# Nanobody variants against a Flavobacterium response regulator receiver domain

The target is a response regulator receiver domain-containing protein from Flavobacterium, and the sequence used here may be just one domain of it.

Target sequence: MDKKLLIAIVDDDLIFQFIAERLIESINSEHQTIIFSDGKEAIDFIDSNRNEIDTLPDIIFLDINMPVMNGWQFLNKYIEIKSKIEKEITIYIVSSSKNPDDFIKAENINEVTDYIVKPINREKYTSILDSFCK

The binder is a nanobody (VHH) of 122 residues.

Starting design: DVQLVESGGGLVQPGGSLRLSCAASGFTSSISQMGWFRQAPGKEREFIGAIEVGSGRTWYAYSEKGRFTISRDNSKNTLYLQMNSLRPEDTAVYYCAAKARYGDSPAYRIYWGQGTLVTVSS

The site on the target has two adjoining parts. One is a helical face where hydrophobic L14, I15, F18 and I19 lie beside polar Q17, E21 and R22. The other is a strand running from Q32 to F36, followed by S37 in a loop and by E41 and F45 in another helix. The structures and the effect of each sequence change come from a prediction model, and neither is measured.

In the starting design, nanobody framework residues F37, R45, F47 and W112 cover the helical face, while Q33 in CDR1 and A50 and W59 in CDR2 gather around target L14. CDR3 spans both parts of the site. Residues are numbered sequentially along each chain, not by an antibody scheme. Each variant is made from, and compared with, the best design so far.

## Y102->N and I110->A

Together, these CDR3 replacements are expected to hurt badly. In the starting design, binder Y102 rests against target I34, and binder I110 sits among target Q17, F18, E21 and I35. The variant cannot be placed on the target with confidence, so its contacts are unknown. Both new side chains offer less nonpolar surface, a plausible cause, though their effects cannot be separated. Neither is kept.

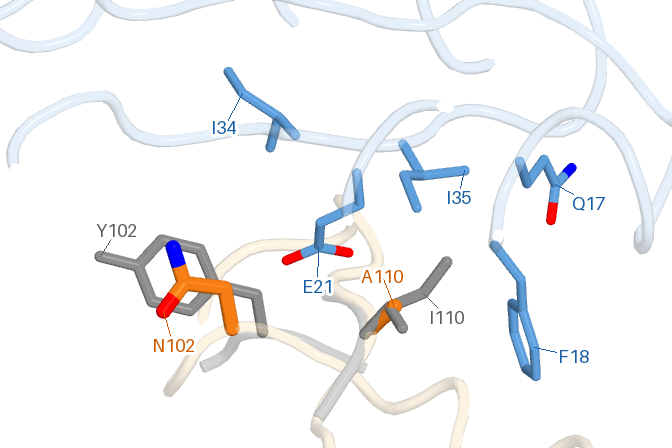
Binder replacements Y102->N and I110->A, with old side chains in gray, new ones in orange, and target Q17, F18, E21, I34 and I35 in blue. The close-ups each come from a single predicted structure, whose polar contacts are dashed; only those that persist from model to model count as bonds in the text.

## Y102->W

A tryptophan at this CDR3 position is predicted to be neutral. It keeps the tyrosine's contact with target I34 and also reaches target F45. There appears to be room for a larger ring, but the added contact brings no evident advantage, and Y102 stays.

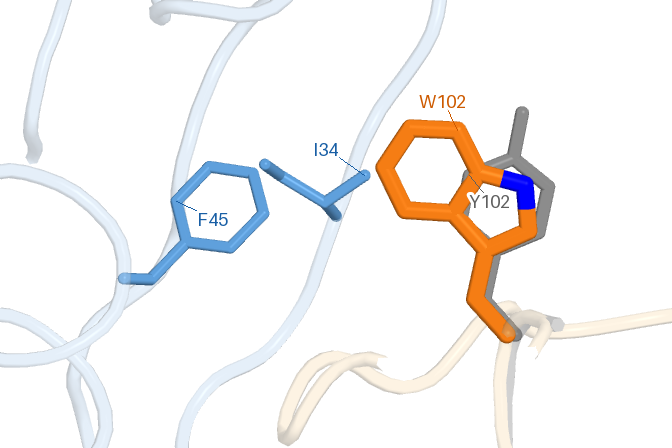
Binder Y102->W beside target I34 and F45.

## I110->M

This single CDR3 replacement is predicted to be strongly deleterious. Isoleucine bridges the target helix at Q17, F18 and E21 and the strand at I35, whereas with methionine the model finds no reliable arrangement of the complex. Since both are hydrophobic, shape probably matters: a compact, branched side chain may fill this junction better than a long, flexible one. I110 is retained.

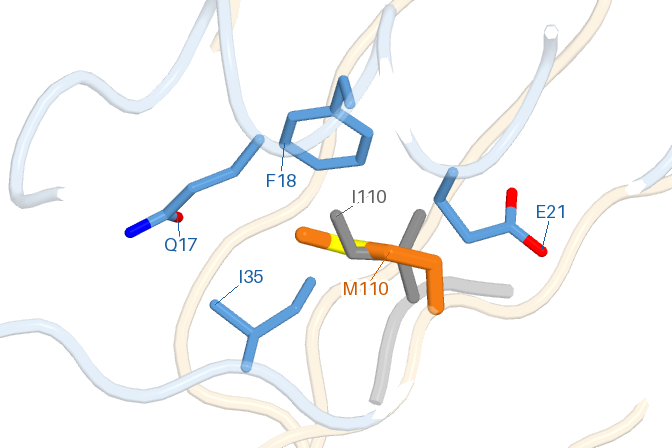
Binder I110->M with target Q17, F18, E21 and I35.

## P106->V

Little change is expected from valine at this CDR3 position. The proline lies against target E41 and F45, and the valine keeps F45 while trading E41 for F36. One small nonpolar side chain seems able to stand in for another near these aromatic rings. The starting design remains the best design so far.

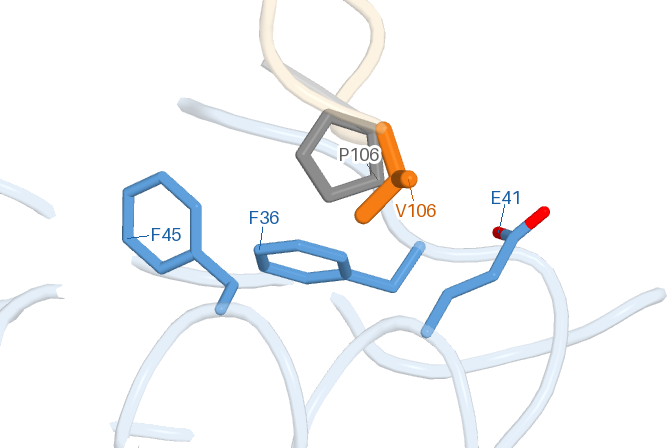
Binder P106->V near target F36, E41 and F45.

## A97->F

Phenylalanine at the base of CDR3 is expected to hurt considerably. Like the alanine, it touches target F18, but other contacts disappear: binder F37 with target I19, binder A50 with target L14, and binder K99 with target F18. The bulky ring may crowd the interface and change how the target helix sits against the nanobody. The alanine stays.

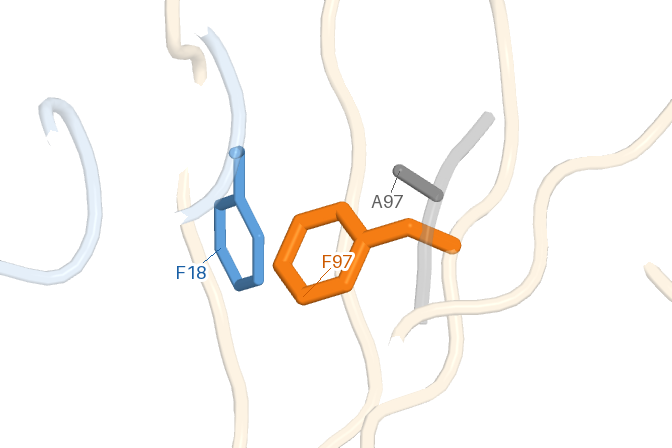
Binder A97->F next to target F18.

## Y108->I

This CDR3 replacement is predicted to be highly deleterious. Both residues touch target I35 and form a backbone-to-backbone hydrogen bond with it, so the local contacts do not explain the drop. Elsewhere, binder K99 gains a hydrogen bond to the backbone of target L14, while binder A50 leaves L14 and binder P106 leaves target F45. Exchanging an aromatic ring for a beta-branched side chain may alter the shape of the loop. The variant is set aside.

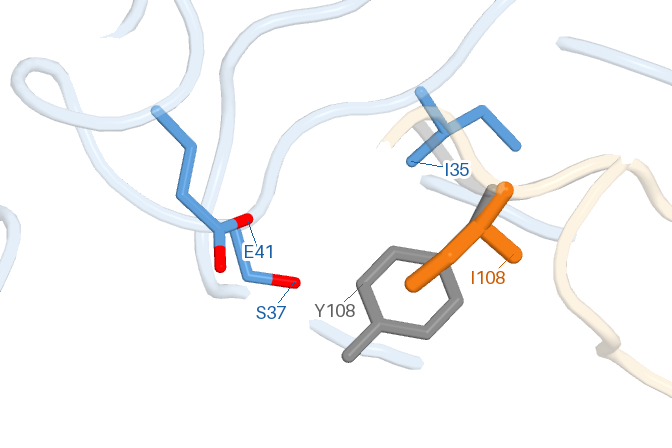
Binder Y108->I with target I35, S37 and E41.

## R101->E and S105->D

This pair of CDR3 replacements is expected to hurt a great deal. Binder R101 forms a salt bridge with target E41, whereas E101 has no lasting contact with the target. Binder D105 touches target F45 as the serine does, but binder P106 loses F45 and binder A50 loses target L14. Adding negative charge near the acidic E41 is probably unfavorable, although neither replacement can be blamed alone. Both are dropped.

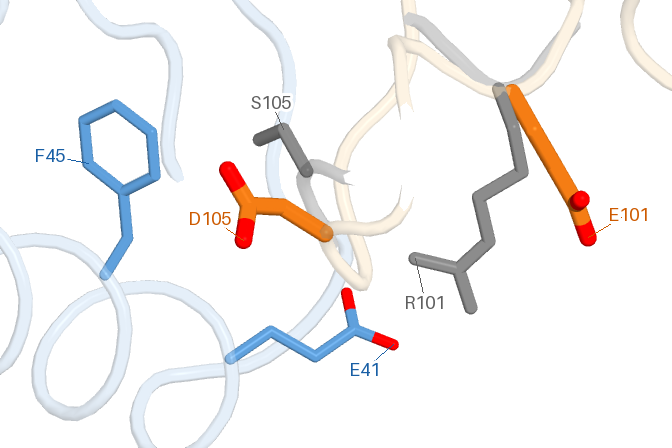
Binder R101->E and S105->D near target E41 and F45.

## R109->Q and I110->F

Replacing these CDR3 neighbors is predicted to be severely deleterious. Binder R109 touches target Q32 and hydrogen-bonds to both that residue and the backbone of target T33, while binder I110 fills the junction of helix and strand. The variant's position on the target is too uncertain to assign new contacts. A rigid ring may not fit the junction, and the shorter glutamine may not reach the strand, but the pair does not distinguish these possibilities. R109 and I110 stay.

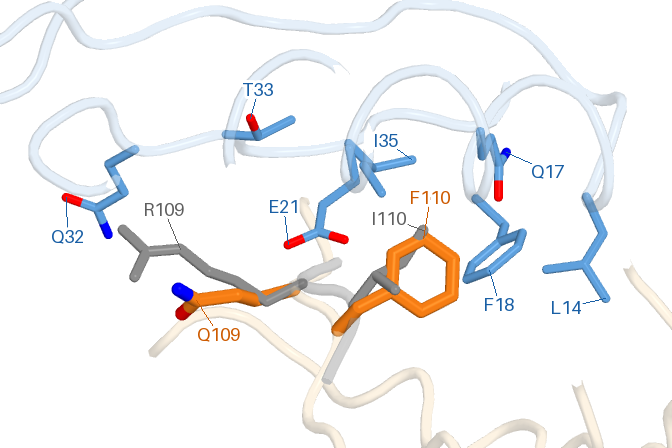
Binder R109->Q and I110->F with target L14, Q17, F18, E21, Q32, T33 and I35.

## S105->T

Threonine at this CDR3 position is predicted to be beneficial. It lies against target F45, just as serine does. Nearby, binder Y108 no longer rests against target I35, though their backbone hydrogen bond remains. The contacts alone do not account for the gain. Threonine keeps the hydroxyl and adds a methyl group, which may fit the aromatic ring more closely or steady the loop. This variant becomes the best design so far, and T105 is carried forward.

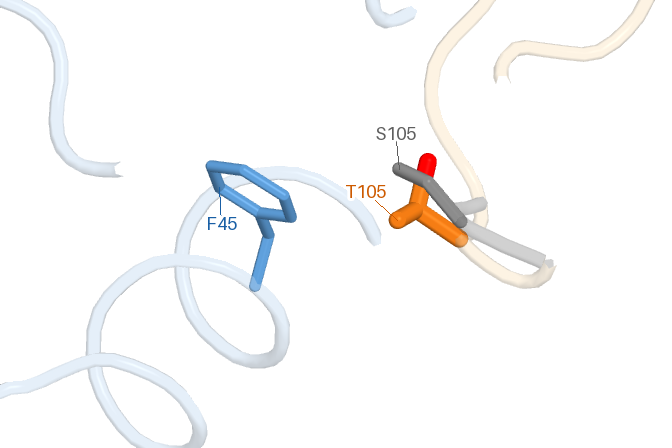
Binder S105->T beside target F45.

## A107->W and R109->G

These two CDR3 replacements are expected to hurt substantially. In the best design so far, binder A107 sits against target F36, and binder R109 hydrogen-bonds to the backbone of target T33. No trustworthy complex emerges for the variant. Tryptophan may be too large so close to the strand, while glycine removes the arginine side chain and may loosen the loop. Either could be responsible, and neither is kept.

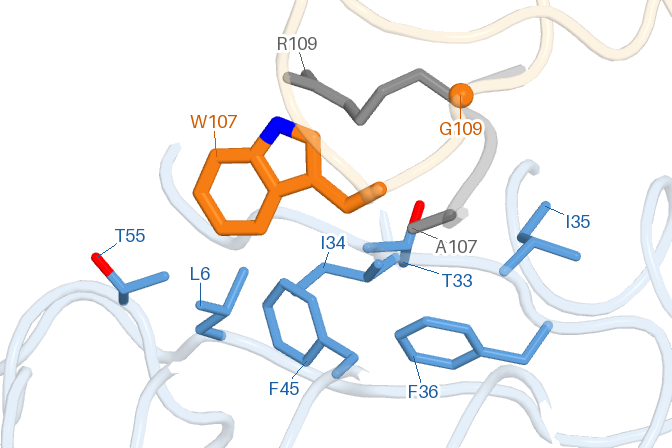
Binder A107->W and R109->G with target L6, T33, I34, I35, F36, F45 and T55.

## Q33->H and A100->V

One replacement lies in CDR1 and the other in CDR3, and together they are expected to help. Binder H33 touches target L14, as the glutamine does, and neither alanine nor valine at binder position 100 has a persistent target contact. Next door, binder K99 gains a hydrogen bond to target S37 relative to the best design so far, and loses contact with target F18. The histidine ring may offer L14 a better surface, or valine may shape CDR3 from within, but neither can be credited alone. Both join T105 in the new best design so far.

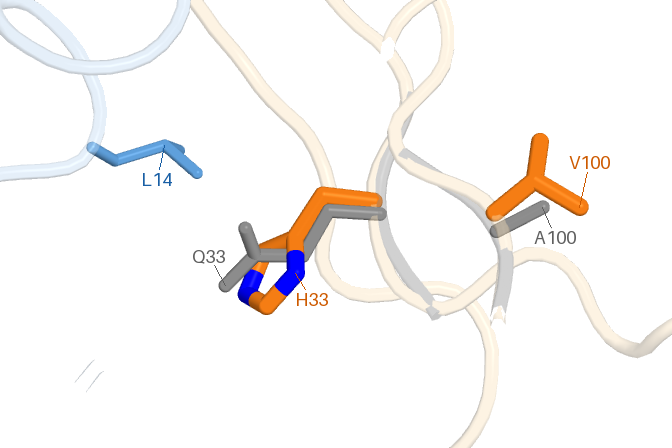
Binder Q33->H and A100->V with target L14.

## Y102->M and I110->N

This CDR3 combination is predicted to be strongly deleterious. Binder M102 keeps the tyrosine's contact with target I34. Binder N110 still touches target F18 and E21 and now hydrogen-bonds to the backbone of target Q17, but it lacks the isoleucine's packing against Q17 and I35. Binder R109 also loses its bond to the backbone of target T33. A polar side chain probably bridges helix and strand poorly, even with a new hydrogen bond, though methionine may share the blame. The variant is set aside.

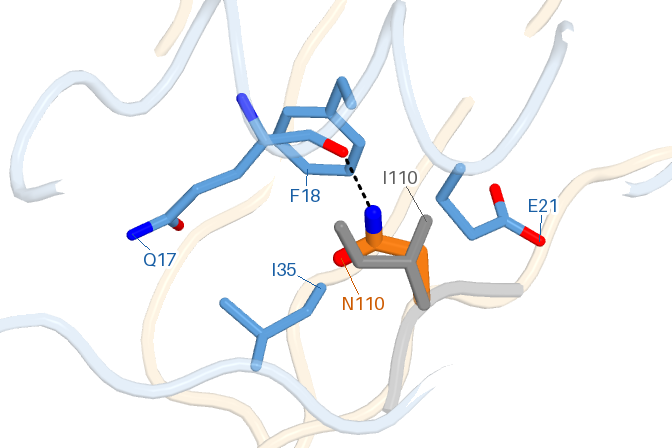
Binder I110->N with target Q17, F18, E21 and I35.

## Y108->F

Removing this tyrosine's hydroxyl is expected to make little difference. Both residues hydrogen-bond to target I35, backbone to backbone. Set beside the earlier isoleucine variant, this suggests that the aromatic ring matters and the hydroxyl is dispensable. The best design so far keeps Y108.

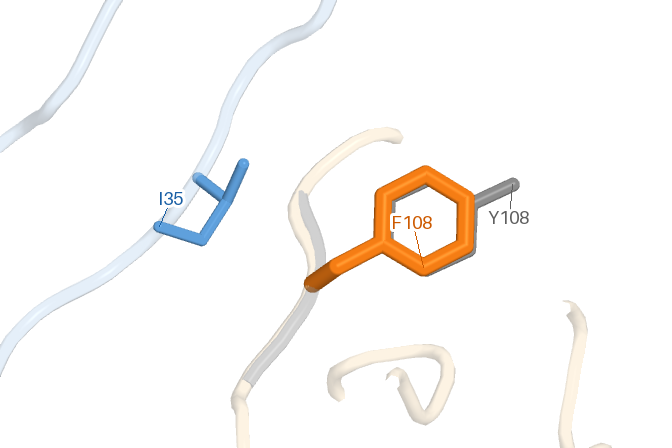
Binder Y108->F beside target I35.

## K99->N and R109->H

Asparagine and histidine at these CDR3 positions are expected to hurt badly. In the best design so far, binder K99 hydrogen-bonds to target Q17 and S37, while binder R109 bonds to the backbone of target T33 and leans on target I34. The model cannot settle on a placement for the variant. The shorter side chains may fail to reach these partners, and they also reduce the binder's positive charge. Their separate effects are unknown, and both are dropped.

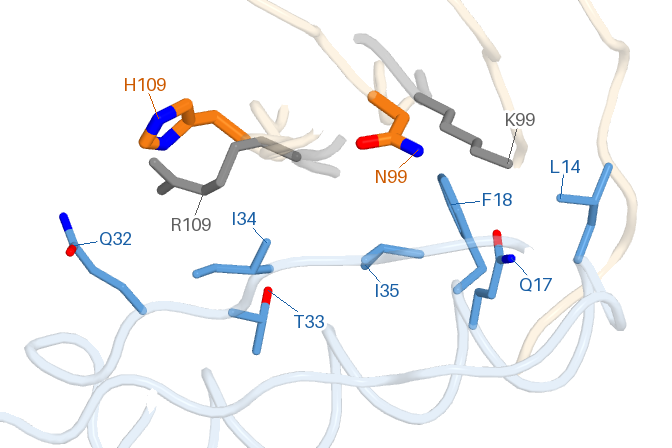
Binder K99->N and R109->H with target L14, Q17, F18, Q32, T33, I34 and I35.

## P106->T and A107->G

These adjacent CDR3 replacements are predicted to be neutral. Binder T106 gives up the proline's contact with target F45, but stays against target E41 and adds a hydrogen bond to its backbone. Where binder A107 rests on target F36, glycine only grazes I34, I35 and F36. The new bond may offset the reduced packing. P106 and A107 are retained.

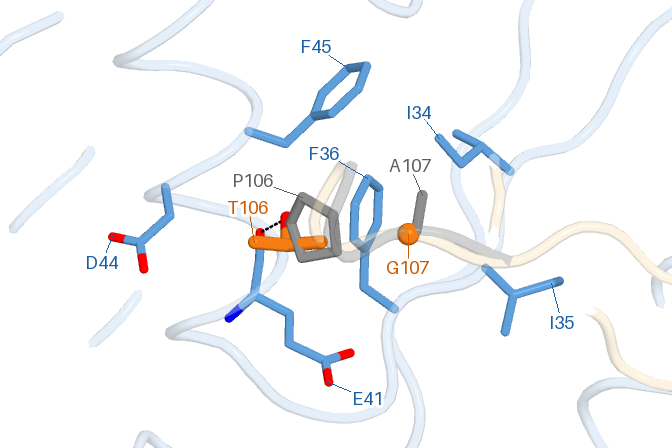
Binder P106->T and A107->G with target I34, I35, F36, E41, D44 and F45.

## The final design

The best design overall carries Q33->H, A100->V and S105->T. It ranks far above the starting design in the predictions, and its interface is modelled with confidence.

Final design: DVQLVESGGGLVQPGGSLRLSCAASGFTSSISHMGWFRQAPGKEREFIGAIEVGSGRTWYAYSEKGRFTISRDNSKNTLYLQMNSLRPEDTAVYYCAAKVRYGDTPAYRIYWGQGTLVTVSS

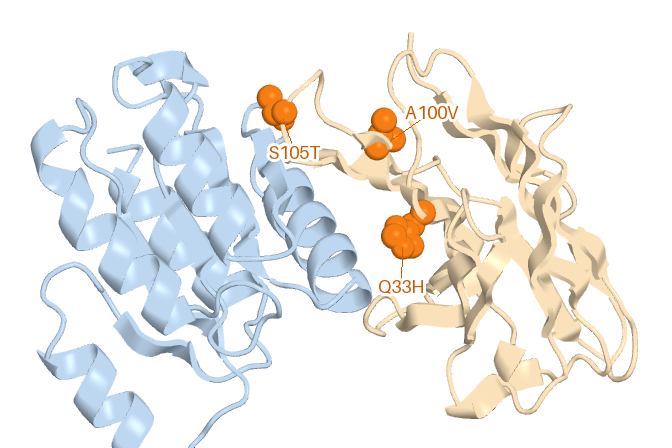
The whole final complex, with the target in pale blue, the binder in pale orange, and binder H33, V100 and T105 as orange spheres.

## What this target wants from a binder

The predictions favor a binder that covers the target's helical face with nonpolar side chains and runs CDR3 along the neighboring strand. Binder F37, F47, W59 and W112 provide that cover over target L14, I15, F18 and I19, though no variant tests them. At the junction of helix and strand, binder position 110 favors isoleucine: methionine alone is predicted to hurt greatly, as are pairs containing alanine, phenylalanine or asparagine. Binder position 97 favors small alanine over a bulky ring, and position 108, whose backbone pairs with target I35, favors an aromatic side chain.

Long, basic side chains at binder positions 99 and 109 supply hydrogen bonds to target Q17, S37 and T33. Every variant that replaces either fares far worse, though always with a second replacement present. Near target F45, the predictions prefer threonine to serine at binder position 105, and they favor binder H33 and V100 as a pair. There is some latitude at binder position 102 for tryptophan, at 106 for valine, and at 106 and 107 for threonine with glycine.

The predictions argue against added bulk at binder position 97, loss of the ring at 108, and the tested changes of shape or polarity at 110. On the less direct evidence of paired replacements, they also argue against a large side chain at 107, shorter ones at 99 and 109, and acidic residues at 101 and 105 near target E41.